Engineer: The target is the Toprim domain of recombination protein RecR from Rhodopirellula baltica: TRLCVVEQPRDLLSLDASGVYSGLYHVLLGRIAPLDGITPDQLTIDSLVERVRTGNFSEIIMATNPTVEGDGTSLYLSNLMQEFPVEITRLARGIT

The starting minibinder is: QRRETLTFRMSENALEVLAKLIARLAQVDIRAEGGRIEFTLEAPEDMSDEEFDELIEEAEKQL

Modelled complex:
Amino acid sequence: TRLCVVEQPRDLLSLDASGVYSGLYHVLLGRIAPLDGITPDQLTIDSLVERVRTGNFSEIIMATNPTVEGDGTSLYLSNLMQEFPVEITRLARGIT
Amino acid sequence: QRRETLTFRMSENALEVLAKLIARLAQVDIRAEGGRIEFTLEAPEDMSDEEFDELIEEAEKQL
Repeated sequence: TRLCVVEQPRDLLSLDASGVYSGLYHVLLGRIAPLDGITPDQLTIDSLVERVRTGNFSEIIMATNPTVEGDGTSLYLSNLMQEFPVEITRLARGIT
Repeated sequence: QRRETLTFRMSENALEVLAKLIARLAQVDIRAEGGRIEFTLEAPEDMSDEEFDELIEEAEKQL
């Protein structure tokens, strides 16, 4: 079972419309942005971790936006969940 | 633990409702496929059945 992590509900709409992923989503309601005062405790990160810890997911797909902050958020989450028996991958968005 | 599943067409209203539910309920399971979105909502332990019912009714009214 896969879980796709996005920053905002509108990102979910964009991904579904593109057809690249259908299934379960987790919405963070933001990104980690220290210069803007946005820290991990302001996002739904605790809920995500508990959901993955107690669930039976095989893959967590990081689909945060292709920005410095989005990449940083995905890295933070990957480190939090690296001990879990799940594969963490990155959705190819914003192909260079 | 009370669980309710709501299914709607993907729309701006559905996205607004989703954001409000995530803010209120810590645990909202979301499935999307083919322009439809399904929310499975789990009532927190500190929320009464009546409060949960009202939240569900309010969400449905906005859609």

Analyst: The structures and binding effects discussed here, however plausible, are computed rather than measured.

Engineer: What is the expected binding outcome of Lys61→Ala in the binder?

Analyst: Probably unchanged binding. Position 61 lies in helix 2, where neither side chain keeps contact with the target. The starting design remains the incumbent, the best so far.

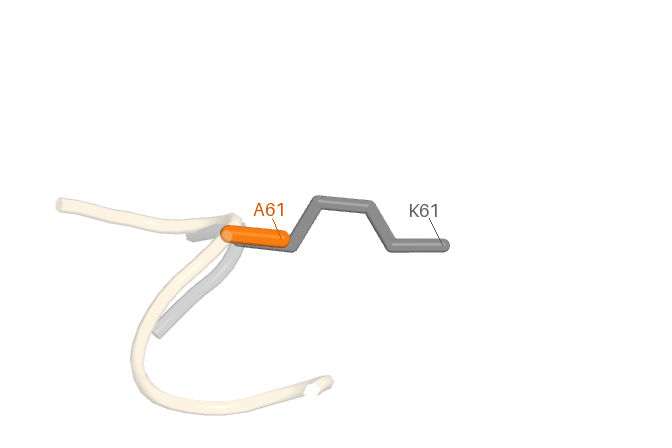
Lys61→Ala, with the old side chain gray and the new one orange; target residues, blue in close-ups, are too distant to appear here. In every panel, a dashed line is a polar contact in that particular model; the text follows the consensus of the predictions, so the two can differ.

Engineer: What is the net effect of Ala19→Val with Ile30→Trp?

Analyst: A large predicted loss in binding, so both are dropped. Binder Ile30, in strand 2, lies against target Tyr25 and shares a backbone hydrogen bond with it, while Ala19 in helix 1 grazes target Pro9 and Leu29. The variant cannot be placed reliably. Either larger side chain might crowd the interface.

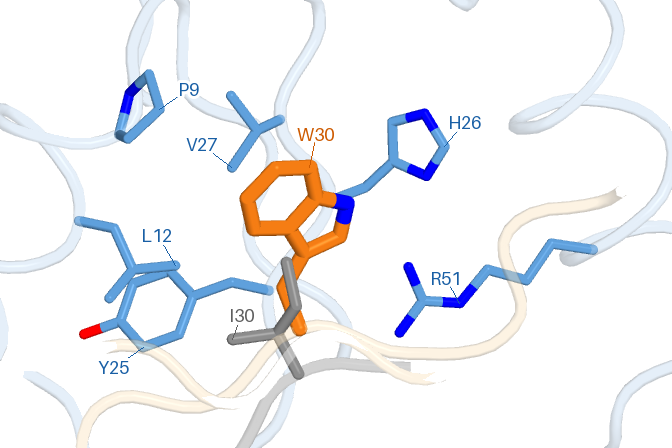
Ile30→Trp, with target residues including Leu12, Tyr25 and Val27.

Engineer: What's the binding outcome of Gln27→Thr with Ala32→Val?

Analyst: A predicted improvement, giving a new incumbent. In binder strand 2, Val32 keeps alanine's contacts with target Asp16, Tyr25 and the Gly23 backbone, and also reaches Leu12. Binder Thr27 loses a faint contact with target Ser47. Valine may fill a hydrophobic gap, outweighing some contacts lost elsewhere, but neither mutation is tested alone.

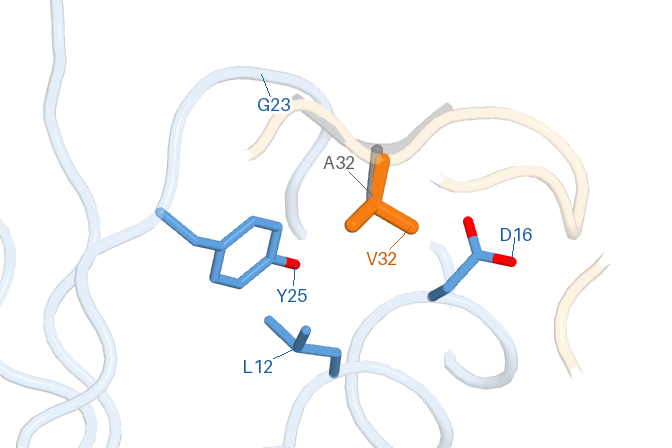
Ala32→Val among target Leu12, Asp16, Gly23 and Tyr25.

Engineer: Does binding rise after Ile22→Val with Val32→Ala?

Analyst: No, it is predicted to fall sharply, and the incumbent stays. Binder Ile22, in helix 1, rests against target Val27 and Leu29, and binder Val32 against target Leu12, Asp16 and Tyr25. With both shortened, no dependable bound arrangement emerges, perhaps because too much hydrophobic surface goes at once.

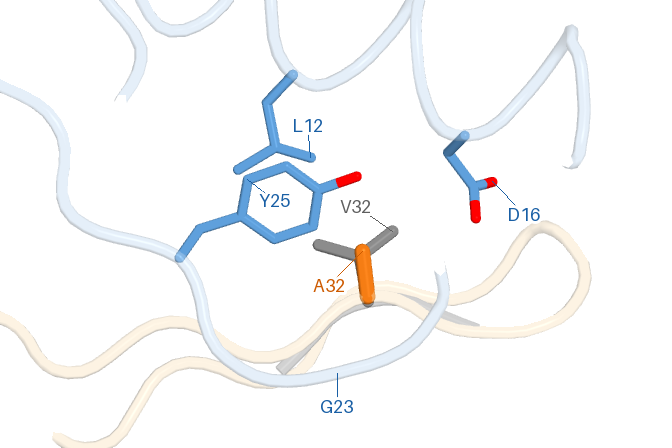
Val32→Ala beside target Leu12, Asp16, Gly23 and Tyr25.

Engineer: Would a variant with Thr7→Arg and Ile22→Val bind less well than the incumbent?

Analyst: No, it is expected to bind better, so both carry forward. Binder Arg7, in strand 1, makes no lasting contact, and Val22 keeps target Leu29 but loses Val27. Elsewhere, binder Leu18 gains target Pro9 and Leu12, and binder Asp29 gains target Leu24, while other contacts fade. The interface may be resettling, through either mutation.

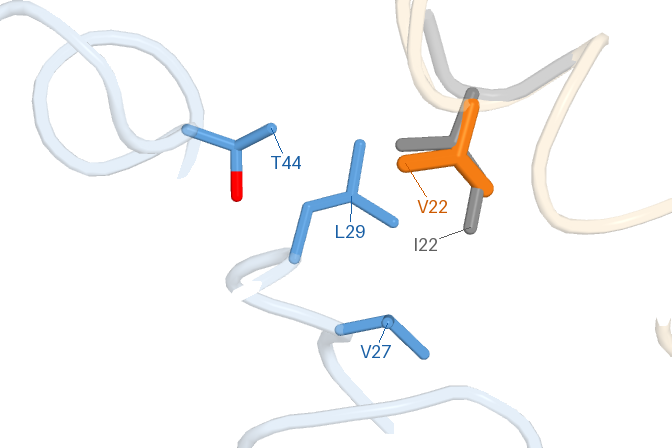
Ile22→Val near target Val27, Leu29 and Thr44.

Engineer: Is the Met10→Phe variant likely to gain or lose affinity?

Analyst: It is predicted to gain, and becomes the incumbent. This binder loop residue keeps target Leu12 and Leu13 and adds Asp16. The broad, rigid ring plausibly covers the leucines of that target helix better than flexible methionine does, at least in this design.

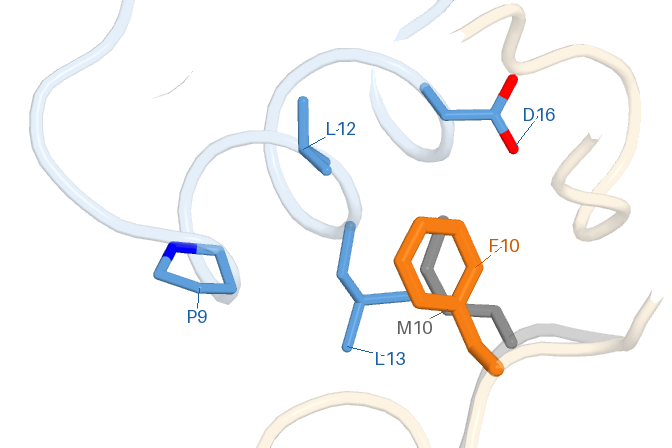
Met10→Phe with target Pro9, Leu12, Leu13 and Asp16.

Engineer: What outcome is expected from Phe10→Tyr, Ile30→Leu and Arg31→Phe?

Analyst: Predicted binding is much diminished, so none is kept. In the incumbent, Phe10 covers the target helix, while Ile30 and Arg31 meet target Tyr25 and Leu24 respectively. The variant finds no convincing placement. A hydroxyl near leucines, altered branching or a bulky ring on the strand could each be responsible.

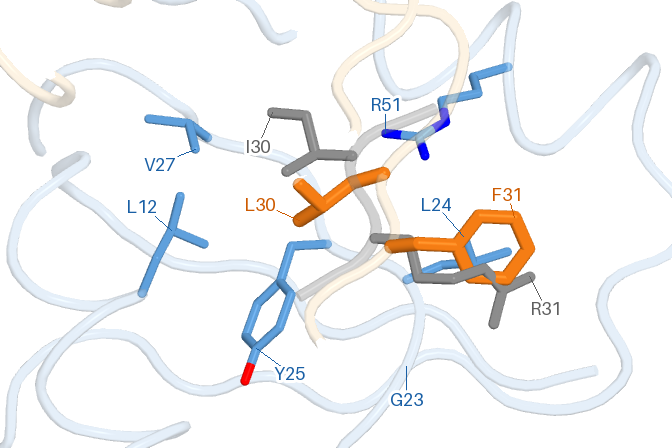
Ile30→Leu and Arg31→Phe overlaid on the earlier design's pose, with target residues including Leu12, Leu24 and Tyr25.

Engineer: What is the net effect of Phe10→Met, Glu16→Asp and Glu58→Asp?

Analyst: A large loss in computed binding, and the incumbent holds. Methionine touches the same target residues as phenylalanine, and binder positions 16 and 58, in helices 1 and 2, make no stable contact. Binder Asp29 loses target Leu24, which hardly explains the drop. Aspartate favors helices less than glutamate does, so the binder's fold may suffer.

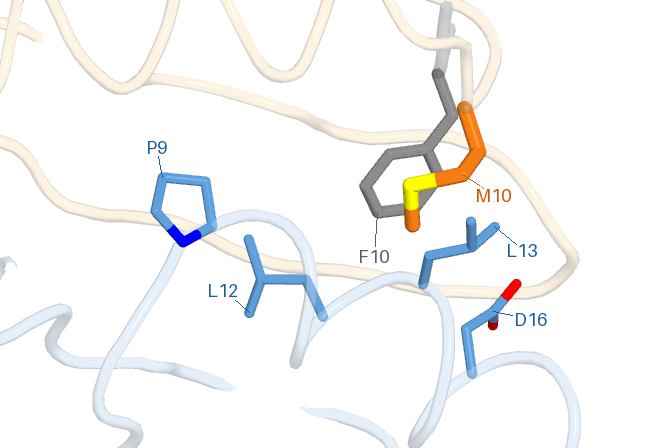
Phe10→Met with target Pro9, Leu12, Leu13 and Asp16.

Engineer: What's the binding outcome of Leu15→Tyr with Val32→Leu?

Analyst: A steep predicted reduction, so both are discarded. Binder Leu15, in helix 1, sits against target Pro9 and Arg10, while binder Val32 nestles among target Leu12, Asp16 and Tyr25. The variant's position on the target is too uncertain to assign contacts. Both replacements are larger, and either may overfill its site.

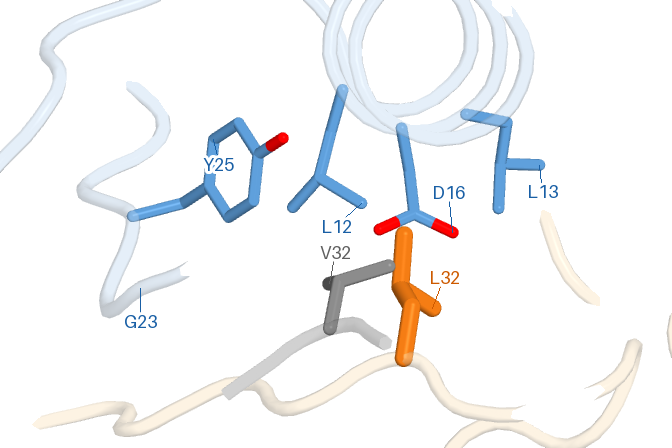
Val32→Leu among target Leu12, Leu13, Asp16, Gly23 and Tyr25.

Engineer: Does binding rise after Asp46→Ser?

Analyst: No, modelled binding falls greatly, so Asp46 stays. This binder loop position has no persistent target contact either way. The backbone hydrogen bond between binder Val32 and target Gly23 disappears, but the contacts do not explain why.

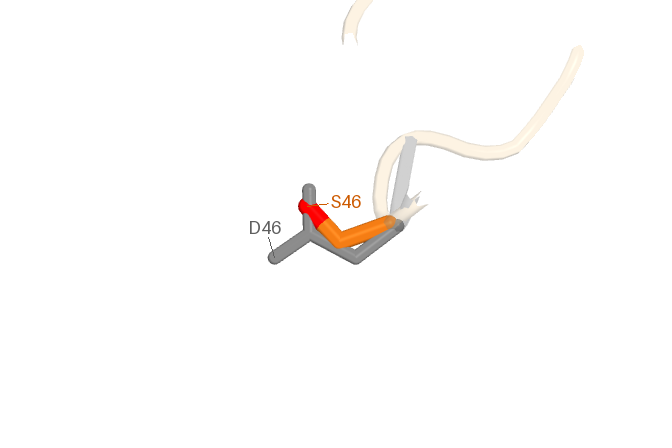
Asp46→Ser, with the old binder overlaid on the new pose and no target residue near enough to show.

Engineer: Would the Val22→Ile variant bind less well than the incumbent?

Analyst: No, it is predicted to bind better, and takes over as incumbent. The extra carbon lets binder position 22 reach target Val27 again while keeping Leu29, probably covering that hydrophobic patch more fully. This suggests that the earlier gain with valine came despite the shortening, or depended on the surrounding sequence.

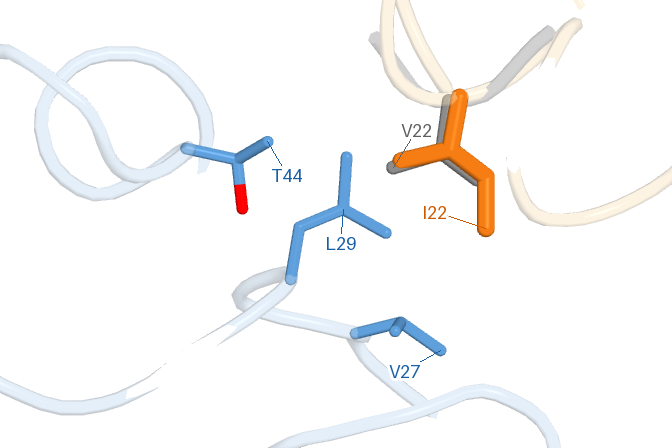
Val22→Ile near target Val27, Leu29 and Thr44.

Engineer: Is a variant with Glu4→Tyr, Phe8→Leu and Thr27→Gln likely to gain or lose affinity?

Analyst: It is expected to gain, and all three carry forward. Binder positions 4 and 8, in strand 1, have no sustained contact before or after. Thr27 only brushes target Ser47 and Arg51, whereas Gln27 lies against target His26, hydrogen bonds to the backbone of target Val27, and uses its own backbone to bond with target Arg51. The longer amide may outweigh the losses, which include binder Asp29's salt bridge to target Arg51 and binder Val32's backbone bond to target Gly23, though the strand 1 mutations could also contribute.

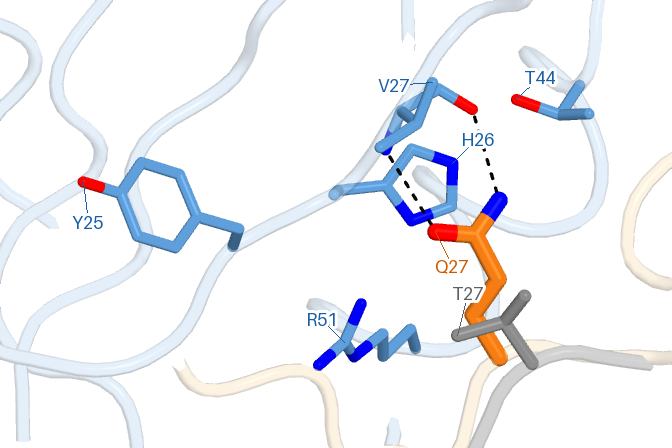
Thr27→Gln with target Tyr25, His26, Val27, Thr44 and Arg51.

Engineer: What is the expected outcome of Ala23→Leu, Arg31→Ile and Val32→Trp?

Analyst: Far weaker predicted binding, leaving the incumbent in place. Binder Leu23, in helix 1, turns a glancing contact with target Leu29 into a firm one, and Ile31 retains target Leu24. Trp32 keeps target Tyr25 and adds a hydrogen bond to Asp16 but loses Leu12, while binder Gly35 loses its backbone bond to that aspartate. The indole may be too big, although its effect is not isolated.

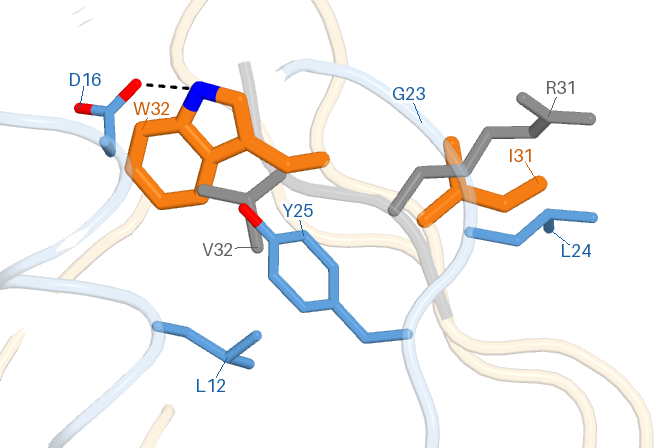
Val32→Trp and Arg31→Ile with target Leu12, Asp16, Gly23, Leu24 and Tyr25.

Engineer: What is the net effect of Phe10→Met with Glu33→Arg?

Analyst: Essentially none on computed binding, so the incumbent remains. Methionine keeps target Leu12 and Leu13 and adds Asp16, which phenylalanine no longer engages in the incumbent. Binder position 33, in strand 2, only skims that aspartate with either charge. Methionine seems serviceable here, unless the two mutations offset each other.

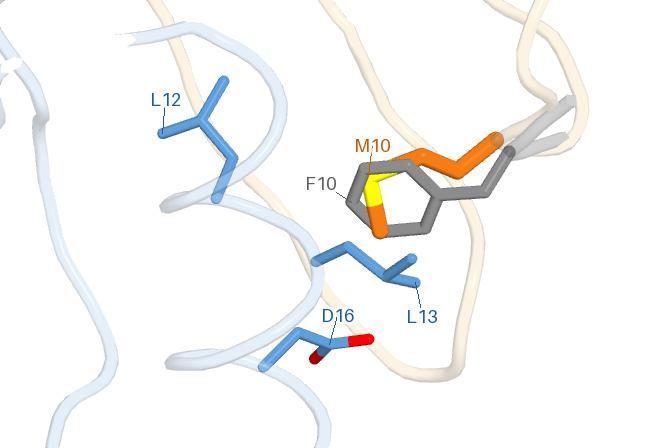
Phe10→Met beside target Leu12, Leu13 and Asp16.

Engineer: What's the binding outcome of Glu12→Lys with Ile30→Glu?

Analyst: A predicted reduction, and neither is kept. Reversing the charge at binder position 12, in helix 1, removes the salt bridge with target Arg10. Binder Glu30 keeps its contacts with target Tyr25 and forms a salt bridge with Arg51, while binder Gln27 loses its bond to that arginine. The new charge pair may not repay the lost one, or the cost of putting a carboxylate in hydrophobic surroundings.

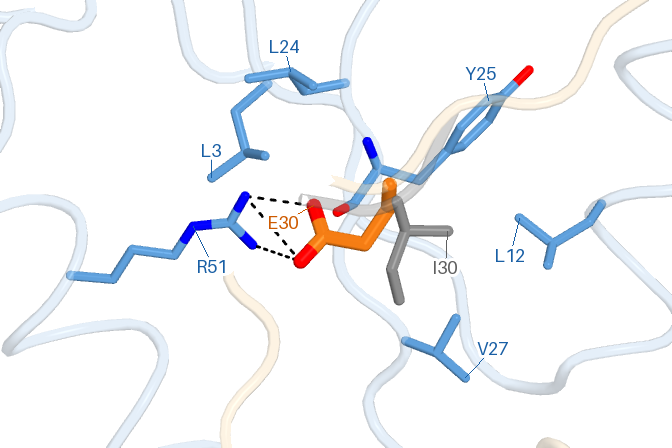
Ile30→Glu, with target residues including Leu12, Tyr25, Val27 and Arg51.

Engineer: Does binding rise after Ala23→Ile with Ile30→Val?

Analyst: No, it is predicted to fall heavily, so both are dropped. Binder position 23 still only grazes target Leu29. Val30 keeps its contacts with target Tyr25 and adds Leu12, and several earlier contacts return, but binder Gln27 loses target His26, Val27 and Arg51. Either mutation might shift that end of strand 2.

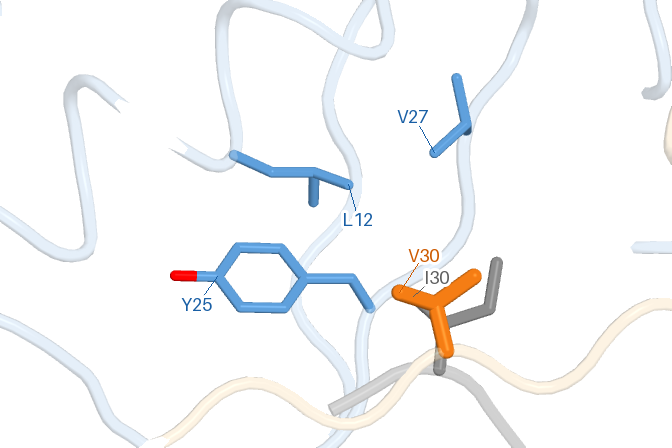
Ile30→Val with target Leu12, Tyr25 and Val27.

Engineer: Which design is best overall?

Analyst: The incumbent, which differs from the start by Glu4→Tyr, Thr7→Arg, Phe8→Leu, Met10→Phe and Ala32→Val. It is predicted to bind far better than the start, with a confidently modelled interface. Its sequence is: QRRYTLRLRFSENALEVLAKLIARLAQVDIRVEGGRIEFTLEAPEDMSDEEFDELIEEAEKQL

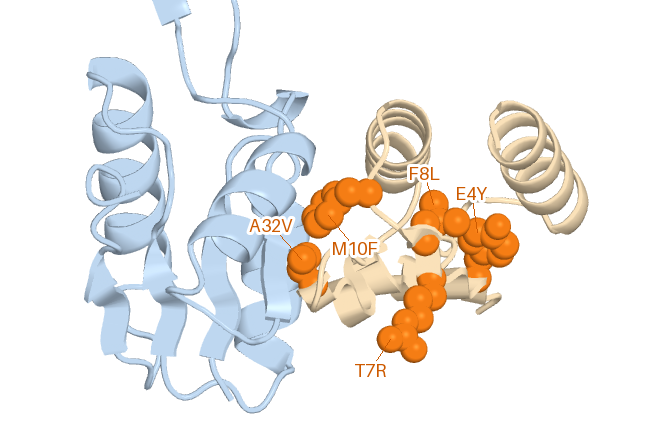
The whole final complex, with the target pale blue, the binder pale orange and the side chains that differ from the start as orange spheres.

Engineer: What does this target want from a binder?

Analyst: The predictions favor a binder strand paired with the target's strand through Ile30's backbone bond to target Tyr25. Along it, they favor a long polar Gln27 by target His26, Val27 and Arg51, and a compact hydrophobic Val32 by target Leu12. Binder Asp29 and Arg31 lie against target Leu24, and the backbone of binder Gly35 bonds to target Asp16.

Around that strand, they favor hydrophobic cover from the binder: Phe10, or in some settings methionine, over target Leu12 and Leu13, Leu15 on target Pro9 and Arg10, and Ile22 across target Val27 and Leu29. An acidic residue at binder position 12 complements target Arg10.

They disfavor variants that replace Ile30, enlarge Val32 or Leu15, reverse Glu12's charge, or shorten positions 22 and 32 together, though each of these involves several mutations at once. They also favor keeping binder Asp46, so a residue with no target contact is not necessarily free to change.